Side-chain substitutions in an antibody Fv against an HPt domain-containing protein

The target, an HPt domain-containing protein from Gammaproteobacteria (possibly just one domain of it): MECDNQGAHVTELPVFDPQEALRVTGNRAAIATHLLGLFLNELPEARLVITDLAADGEREALRARVHKLAGSAMYCGAVRLLAASRALEAAIEDGAADVDIETGTRSVLDEIGRFIAAAPKMPG

The starting Fv, heavy and light variable domains: VH: EVQLEESGPELVRPGTSVKISCKASGYKSLLELIGWVKQRPGHGFEWIGDILLNTGFTTNNEKFRGKAILTADTSSSTAYMQLSSLTSEDSAVYFCARFDFGRGVYEYWGQGTSVTVSS VL: DIVLTQAAFSNPVTLGASASISCRSSKSLVDSNGTTKLYWYLQKPGQSPQLLIYQLSNRNSGAPDRFSGSGSGTDFTLRISRVEAEDVGVYYCAQNYTDPVTFGGGTKLEIK

Modelled complex:
């Protein structure tokens, strides 16, 4: 529950939450496993694209790519990466300063790296 | 609005195969999971399996192994089910339905395809 | 496979009165997240099933507020307050706790 401290900080969340992955896929473990594999295969390309868009100052393209990433992260129980992605998307939508966009981008890229390194698998 | 349109009724002979279709239109979600369900009078509903239109990945009821094969054409948002080695027990109405991940169940259903296996 | 059991007919009810339809599961439908994976559909004559209740007690959008679902992990009730003529049809419970997805045999709503 995020209400007690006004939402969870990324660092307070697990890298991978398999119960959340099951919940958002309607308890369909085979679907959840399939989607997780696709997500892990997507992440290296996502990291490269996000890095380039941020470096080029392409704010709306960055927002759109991070929005797509957040959707995939949600279905895969990547709860830290989801939180970081939503924070960056919101910052861009709110017209945040370049330094805040850079900080949010670093957080997203760090969380991509953590998820890849964790190499999560659905239980069972 | 999501709509699922199934192909028309089929009258077929025992031992043959039939392929029925389900075209999805309307609002598209990130993931499109289409299930197939059999309804016979007096036997209720039986789940056959699902196909994820995005990737062709299937989840299948073991009871229908060798009977039903699920395929998809992503470009036309169309799911297909082929029923083989037809017998009178395959005479039924077959529904396709779109799985809603938030609700955890099939929310939108096609109109049903009647398959009649007549000797 | 999880068996869902329903009586074939409801107790007959007068228009405007309340009706209750029962469903019993051979196994608890409460998943690891604490969600009860029990659903109610209505199939009106000549129509496709329509989702009324999802995850035990949540009304689907478009379902009239006179429909409510309740129950334990194995015993479930669909209640229809103020039954109307358009409520005629067969009511099915369904479970998505585990594959294969299974359905009850259906209960036909009878009106006196």
């Amino acid at each position: 529950m995020e209400c007690d401290n006004q939402g969870a900080h990324v660092t307070e969340l697990p890298v991978f939450d398999p119960q959340e992955a099951l919940r958002v896929t309607g308890n369909r473990a085979a679907i959840a496993t399939h989607l997780l594999g696709l997500f892990l295969n997507e992440l290296p390309e996502a990291r490269l694209v996000i890095t380039d868009l941020a470096a080029d100052g392409e704010r709306e393209a960055l927002r759109a790519r991070v929005h797509k990433l957040a959707g995939s992260a949600m279905y895969c129980g990547a709860v830290r990466l989801l939180a970081a992605s939503r924070a960056l998307e919101a910052a861009i939508e709110d017209g945040a300063a370049d330094v805040d966009i850079e900080t949010g981008t670093r957080s997203v890229l760090d969380e991509i790296g953590r998820f890849i390194a964790a190499a999560p698998k659905m239980p069972g | 609005e999501v709509q699922l349109e199934e192909s028309g009724p089929e009258l077929v002979r025992p031992g043959t195969s039939v392929k029925i279709s389900c075209k999805a239109s309307g609002y598209k979600s990130l993931l499109e999971l289409i299930g197939w369900v059999k309804q016979r009078p007096g036997h209720g509903f039986e789940w056959i399996g699902d196909i994820l239109l995005n990737t062709g990945f299937t989840t299948n009821n073991e009871k229908f192994r060798g009977k039903a094969i699920l395929t998809a054409d992503t470009s036309s948002s169309t799911a297909y089910m082929q029923l083989s080695s037809l017998t009178s027990e395959d005479s039924a109405v077959y529904f396709c339905a779109r799985f809603d991940f938030g609700r955890g169940v099939y929310e939108y259903w096609g109109q049903g395809t009647s398959v009649t296996v007549s000797s | 496979d999880i068996v869902l059991t329903q009586a074939a007919f409801s107790n007959p009810v007068t228009l405007g009165a309340s009706a209750s339809i029962s469903c019993r599961s051979s196994k608890s439908l409460v998943d690891s997240n604490g969600t009860t994976k029990l659903y109610w559909y209505l199939q009106k004559p000549g129509q496709s099933p329509q989702l009324l209740i999802y995850q035990l007690s949540n009304r689907n959008s478009g379902a009239p507020d006179r429909f409510s679902g309740s129950g334990s992990g194995t015993d479930f009730t669909l209640r229809i307050s103020r039954v109307e003529a358009e409520d005629v049809g067969v009511y099915y419970c369904a479970q998505n706790y585990t594959d294969p997805v299974t359905f009850g045999g259906g209960t036909k709503l009878e009106i006196k």

The site on the target was a loop, G26, N27 and R28, and the helical surface around it, including Q19, T25, I31, H34, L35 and Y75. The heavy chain laid leucines and phenylalanines against the helices, the light chain hydrogen-bonded to the loop, and heavy D50 and light D99 both formed salt bridges with R28. All structures and binding outcomes here were computed, and none was measured.

Binder residues are labelled heavy or light and numbered sequentially along each chain, while unlabelled residues belong to the target. Each variant was built on and compared with the parent, the best design up to that point.

Variant 1. Heavy F101→Y + light D31→E. The phenylalanine had packed on T25 and Y75, and the aspartate had only grazed N27. With this pair, modelled binding dropped. The tyrosine lay against V24 and T25 but left Y75. The glutamate gained a hydrogen bond to N27, while light K37 lost its packing there. The new bond may not have repaid the lost packing, though the two substitutions could not be judged separately.

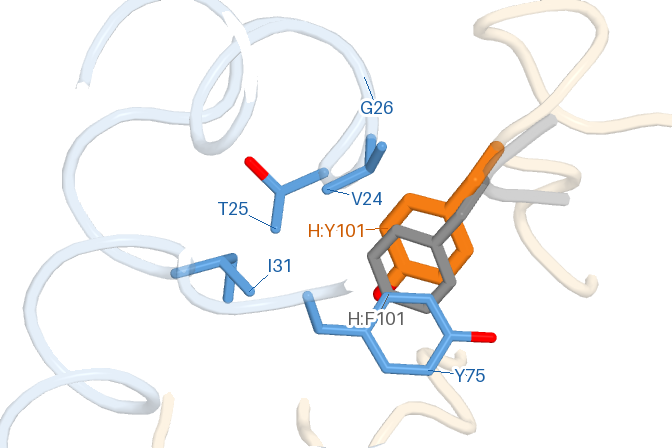
Heavy F101→Y near V24, T25 and Y75, with the old side chain gray, the new one orange and target residues blue. In every panel, a dashed line is a polar contact in that particular model; some don't hold up in repeat predictions, and the text doesn't count them.

Variant 2. Heavy L52→Q replaced a leucine that sat at the edge of H34 and L35. The substitution severely compromised predicted affinity. No reliable pose emerged, so there were no new contacts to read. One possibility was that a polar amide fitted poorly beside the greasy L35.

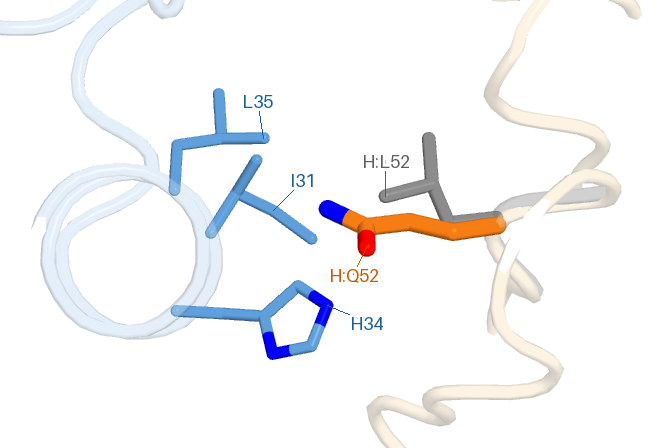
Heavy L52→Q laid onto the parent's pose, with I31, H34 and L35.

Variant 3. Heavy L31→V + heavy L52→Y. The first leucine had rested on L35 and Y75, and the second had brushed H34 and L35. The computed interface came out worse than the parent's. The valine kept both partners, the tyrosine packed on H34 and L35, and heavy T55 picked up L38. These added contacts did not explain the decline, although the bulky ring may have been an awkward fit.

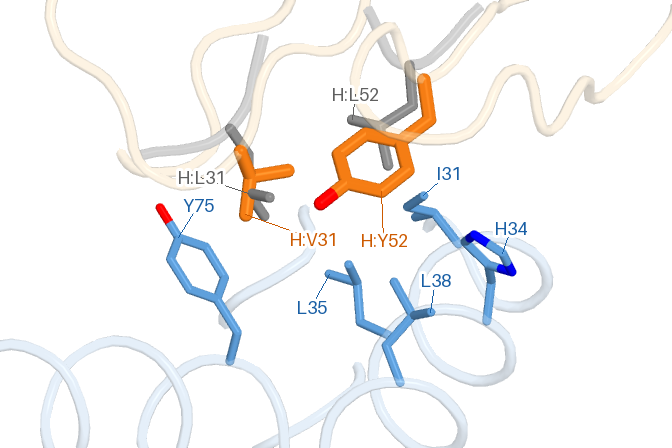
Heavy L31→V + heavy L52→Y, with H34, L35, L38 and Y75.

Variant 4. Heavy F101→V + light D99→N changed the ring on T25 and Y75 and one of the two acids paired with R28. The binder was now predicted to bind less readily. The valine reached only V24, and the asparagine made little contact with R28. Heavy Y106 and light N96 gained hydrogen bonds to R28, and light K37 came off N27. Neutral partners were perhaps a poor trade for a salt bridge, but the smaller side chain at heavy 101 could equally have been responsible.

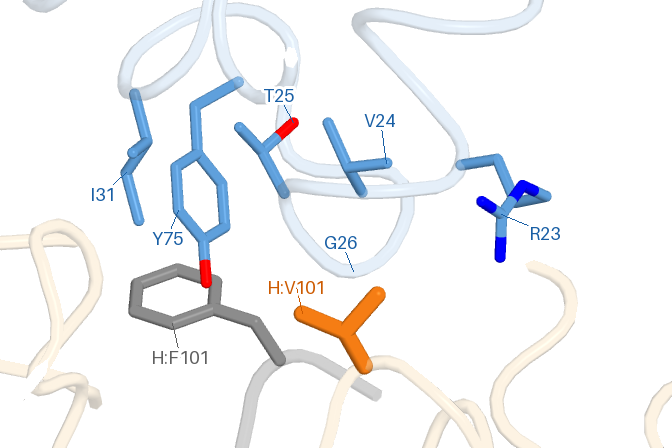
Heavy F101→V, with V24, T25 and Y75.

Variant 5. Heavy F99→H + light D31→T. The phenylalanine had packed on G26 and R28, while the aspartate had just skimmed N27. When these went into the binder, expected affinity fell sharply. The histidine scarcely reached R28, and the threonine remained marginal at N27. Light K37 also lost N27, and light N96 lost its hydrogen bond to the G26 backbone. A smaller, more polar ring plausibly supported the loop less well, though this variant alone could not assign the loss.

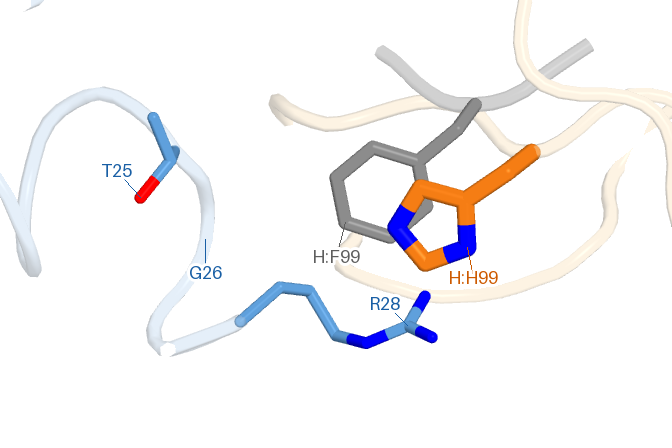
Heavy F99→H, with T25, G26 and R28.

Variant 6. Heavy F57→R replaced a ring that spanned A30, I31 and H34. Binding dropped steeply in the model, and the complex had no dependable pose. The likely reason was that a flexible, charged side chain could not cover this largely nonpolar helix face as a flat aromatic ring had.

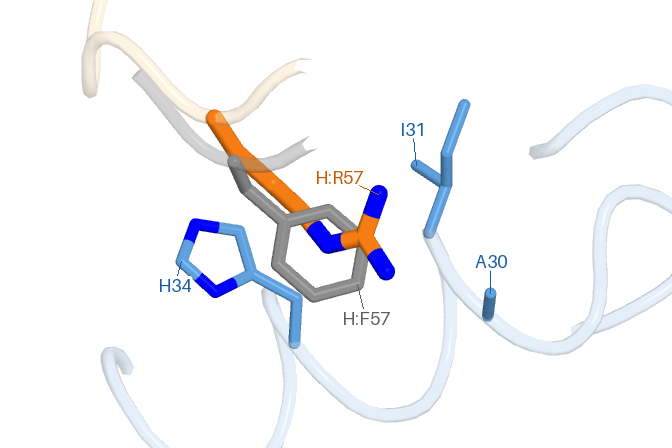
Heavy F57→R, with A30, I31 and H34.

Variant 7. Light V101→I altered a residue with no consistent target contact. The substitution boosted predicted affinity, and this variant became the parent. The isoleucine just reached R28, and heavy T59 gained a hydrogen bond to the same arginine. The extra carbon may have filled a little space around R28 without disturbing its salt bridges.

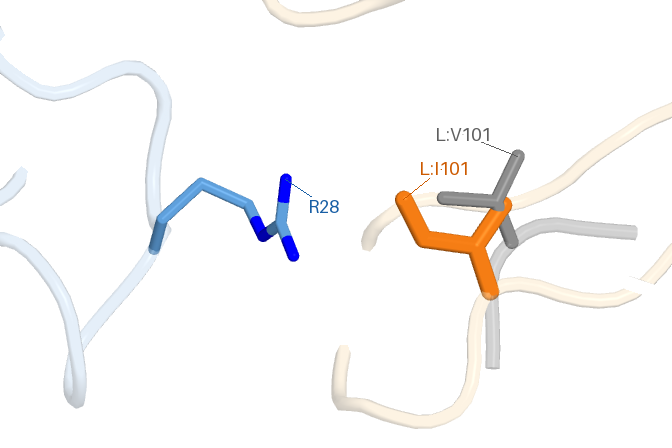
Light V101→I, with R28.

Variant 8. Light D31→S shortened the aspartate at the fringe of N27 and removed its charge. The computed interface was about as good as the parent's, so the parent stayed. The serine had no lasting target contact, which suggested that the aspartate had contributed little.

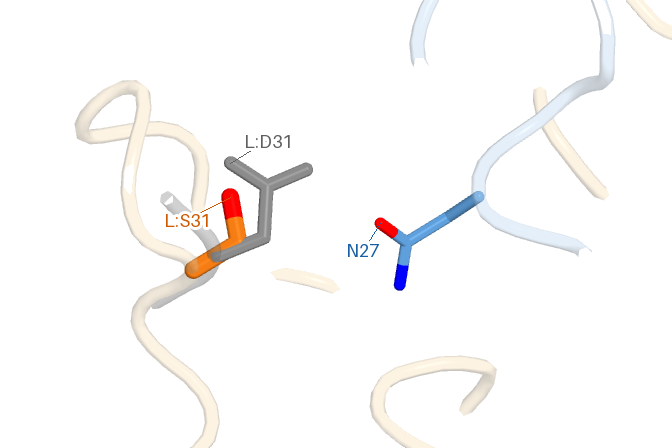
Light D31→S, with N27.

Variant 9. Light I101→R replaced the isoleucine that lightly touched R28. The binder was now expected to engage the target less readily. The arginine packed on R28, putting two positive charges close together. Heavy T59 lost its hydrogen bond to R28 and light N96 lost its backbone bond to N27, although heavy F101 gained I31. Charge repulsion probably outweighed the closer packing.

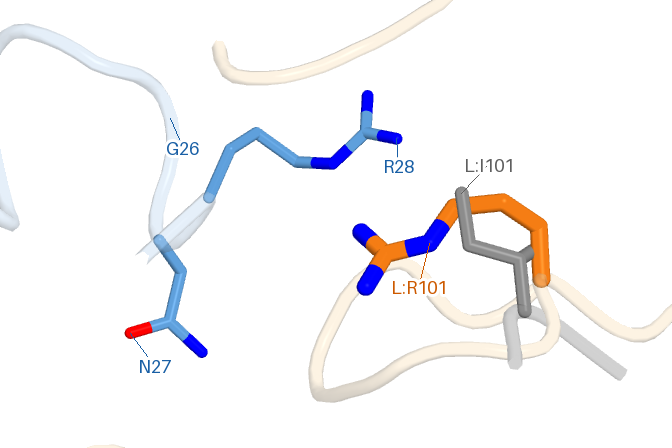
Light I101→R, with G26, N27 and R28.

Variant 10. Light N96→T + light Y97→V. The asparagine had hydrogen-bonded to the G26 backbone, and both residues had used their own backbones to bond to N27. With both substitutions in, predicted affinity held, and the parent was kept. The threonine only grazed the loop, but the valine preserved its backbone bond, which needs no particular side chain. Light K37 traded packing on N27 for a hydrogen bond to the G26 backbone, light D31 settled on N27, and heavy F99 lost G26. The neighbours seemed to compensate for the missing asparagine.

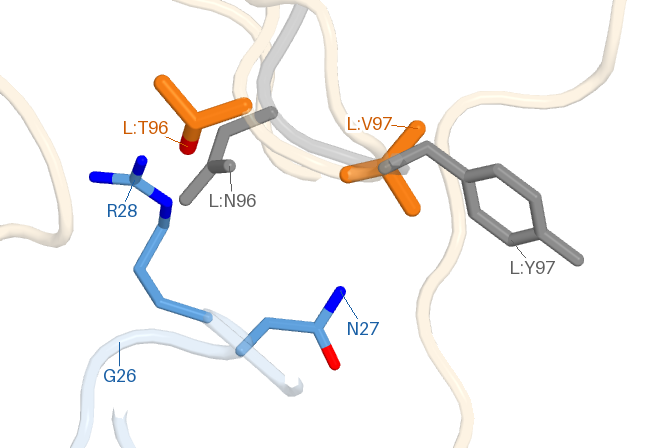
Light N96→T + light Y97→V, with G26, N27 and R28.

Variant 11. Heavy L31→N put an amide in place of the leucine on L35 and Y75. Modelled binding held steady, and the parent was unchanged. The asparagine kept L35 and gave up Y75, while heavy T59 and heavy F101 both gained packing on I31. Those gains may have offset the loss.

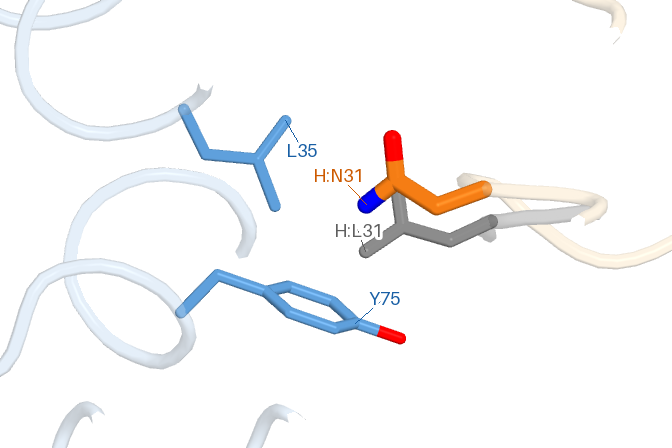
Heavy L31→N, with L35 and Y75.

Variant 12. Heavy G56→R + heavy G104→A. The first glycine had made no regular target contact, and the second had only brushed G26. The pair raised predicted affinity and was carried forward in the new parent. The alanine packed on G26, the arginine found no steady partner, and heavy T59 lost its hydrogen bond to R28. A methyl group suits the exposed backbone of a glycine, and replacing glycines can also stiffen a binder's loops. Either effect might have helped, and neither substitution was tested alone.

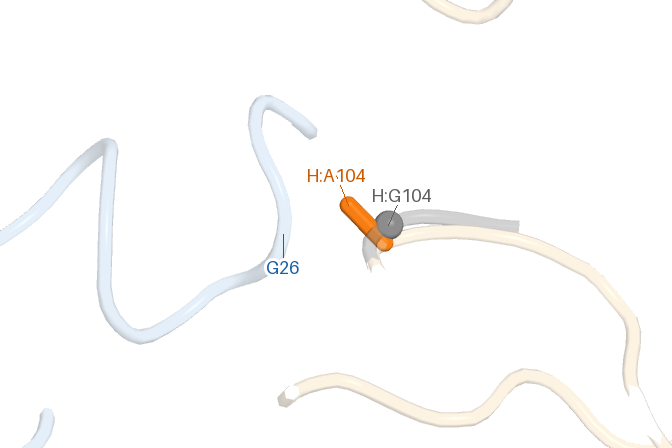
Heavy G104→A, with G26.

Variant 13. Heavy D100→S + light N33→Q. The aspartate had no stable contact with the target, whereas the asparagine had packed on Q19 and hydrogen-bonded to its backbone. The computed interface roughly matched that of the parent, which was retained. The serine also stayed clear of the target, and the glutamine merely skimmed Q19 and R23. The bond to Q19 therefore appeared dispensable.

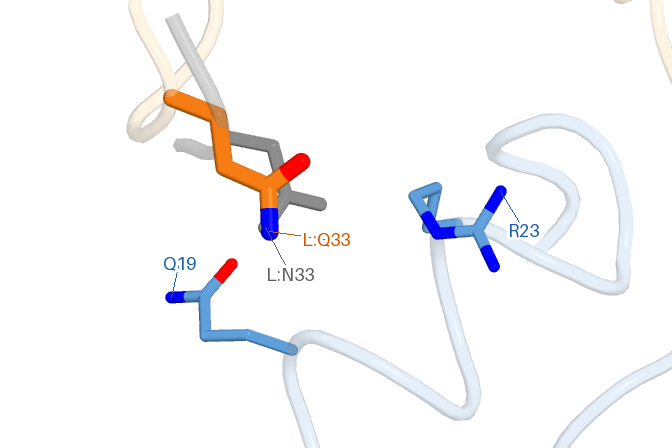
Light N33→Q, with Q19 and R23.

Variant 14. Light D31→T changed the aspartate bordering N27, this time by itself. The binder was predicted to bind as before, and the parent stood. The threonine still only grazed N27, heavy T59 regained its bond to R28, and light N33 lost its bond to Q19. Although the parent had changed since variant 5, this tolerance pointed to heavy F99→H as the likelier cause of that large drop.

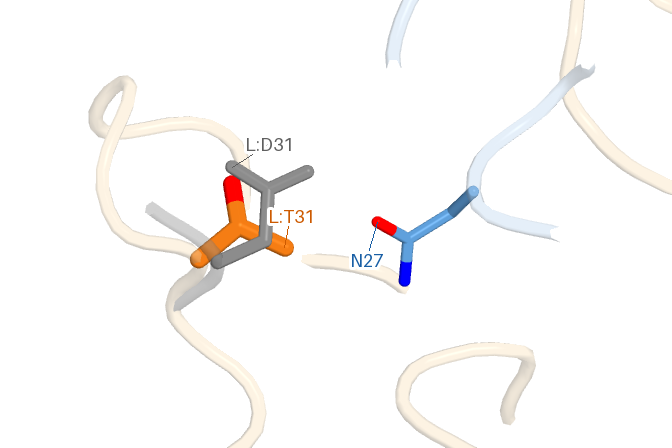
Light D31→T, with N27.

Variant 15. Heavy L52→D put an acid in place of the leucine flanking H34 and L35. With it in the binder, expected affinity fell a long way. The aspartate held no target contact, and heavy L30 lost its packing on G71. Glutamine had also done very badly here, and the variant carrying tyrosine less badly. That pattern suggested a need for a nonpolar side chain, despite how little the leucine touched.

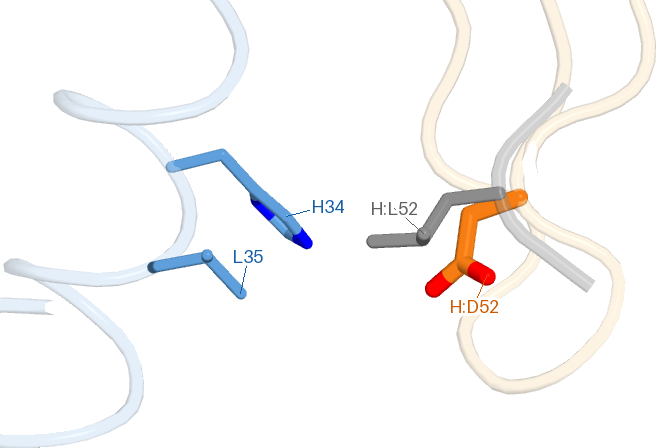
Heavy L52→D, with H34 and L35.

Variant 16. Light L56→A + light Y97→V. The leucine had no persistent target contact, and the tyrosine had bonded to N27 through its backbone. Binding stayed level in the model, so the parent remained. The alanine made no steady contact, the valine kept the backbone bond, light D31 gained packing on N27, and heavy L30 came off G71. As in variant 10, the tyrosine ring seemed unnecessary.

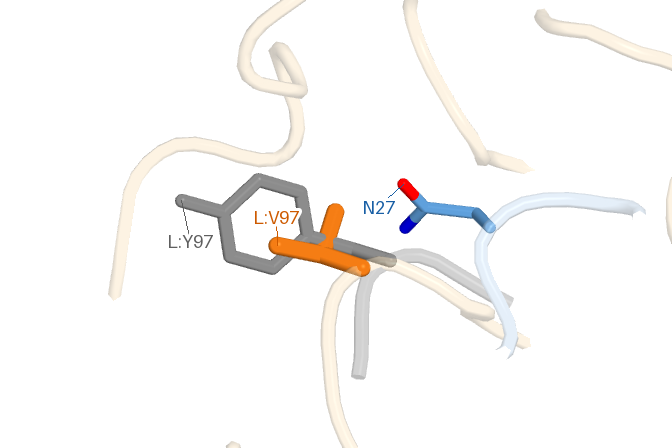
Light Y97→V, with N27.

The best design overall was variant 12, carrying light V101→I + heavy G56→R + heavy G104→A. It was predicted to bind far better than the starting Fv, with a confidently modelled interface.

Its sequence: VH: EVQLEESGPELVRPGTSVKISCKASGYKSLLELIGWVKQRPGHGFEWIGDILLNTRFTTNNEKFRGKAILTADTSSSTAYMQLSSLTSEDSAVYFCARFDFGRAVYEYWGQGTSVTVSS VL: DIVLTQAAFSNPVTLGASASISCRSSKSLVDSNGTTKLYWYLQKPGQSPQLLIYQLSNRNSGAPDRFSGSGSGTDFTLRISRVEAEDVGVYYCAQNYTDPITFGGGTKLEIK

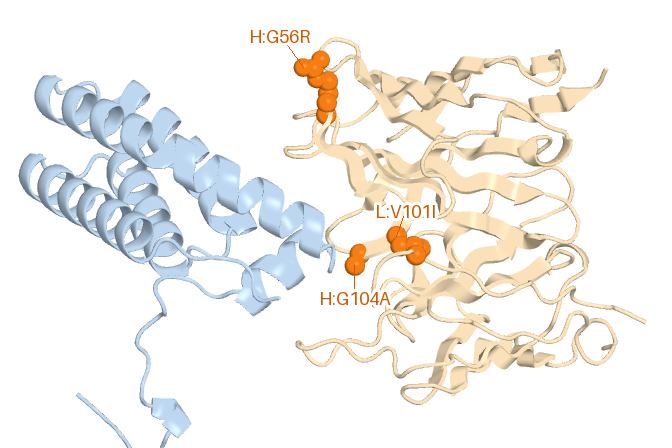
The whole final complex, with the target pale blue, the binder pale orange and the side chains that differ from the start as orange spheres.

For this target, the predictions favored nonpolar cover on the helices: an aromatic heavy F57 over A30, I31 and H34, and leucine at heavy 52 beside H34 and L35. They also favored keeping heavy F99 against G26 and R28 and, less certainly, heavy F101 on T25. Around R28, the best design kept the acids heavy D50 and light D99 and added isoleucine at light 101. Alanine at heavy 104 packed on G26, though its predicted benefit was seen only together with heavy R56. Light 31, 33, 56, 96 and 97 and heavy 31 and 100 tolerated some substitutions with no clear gain. The changes to avoid, according to the predictions, were a polar or acidic side chain at heavy 52, arginine at heavy 57, a positive charge at light 101 beside R28, and probably histidine at heavy 99.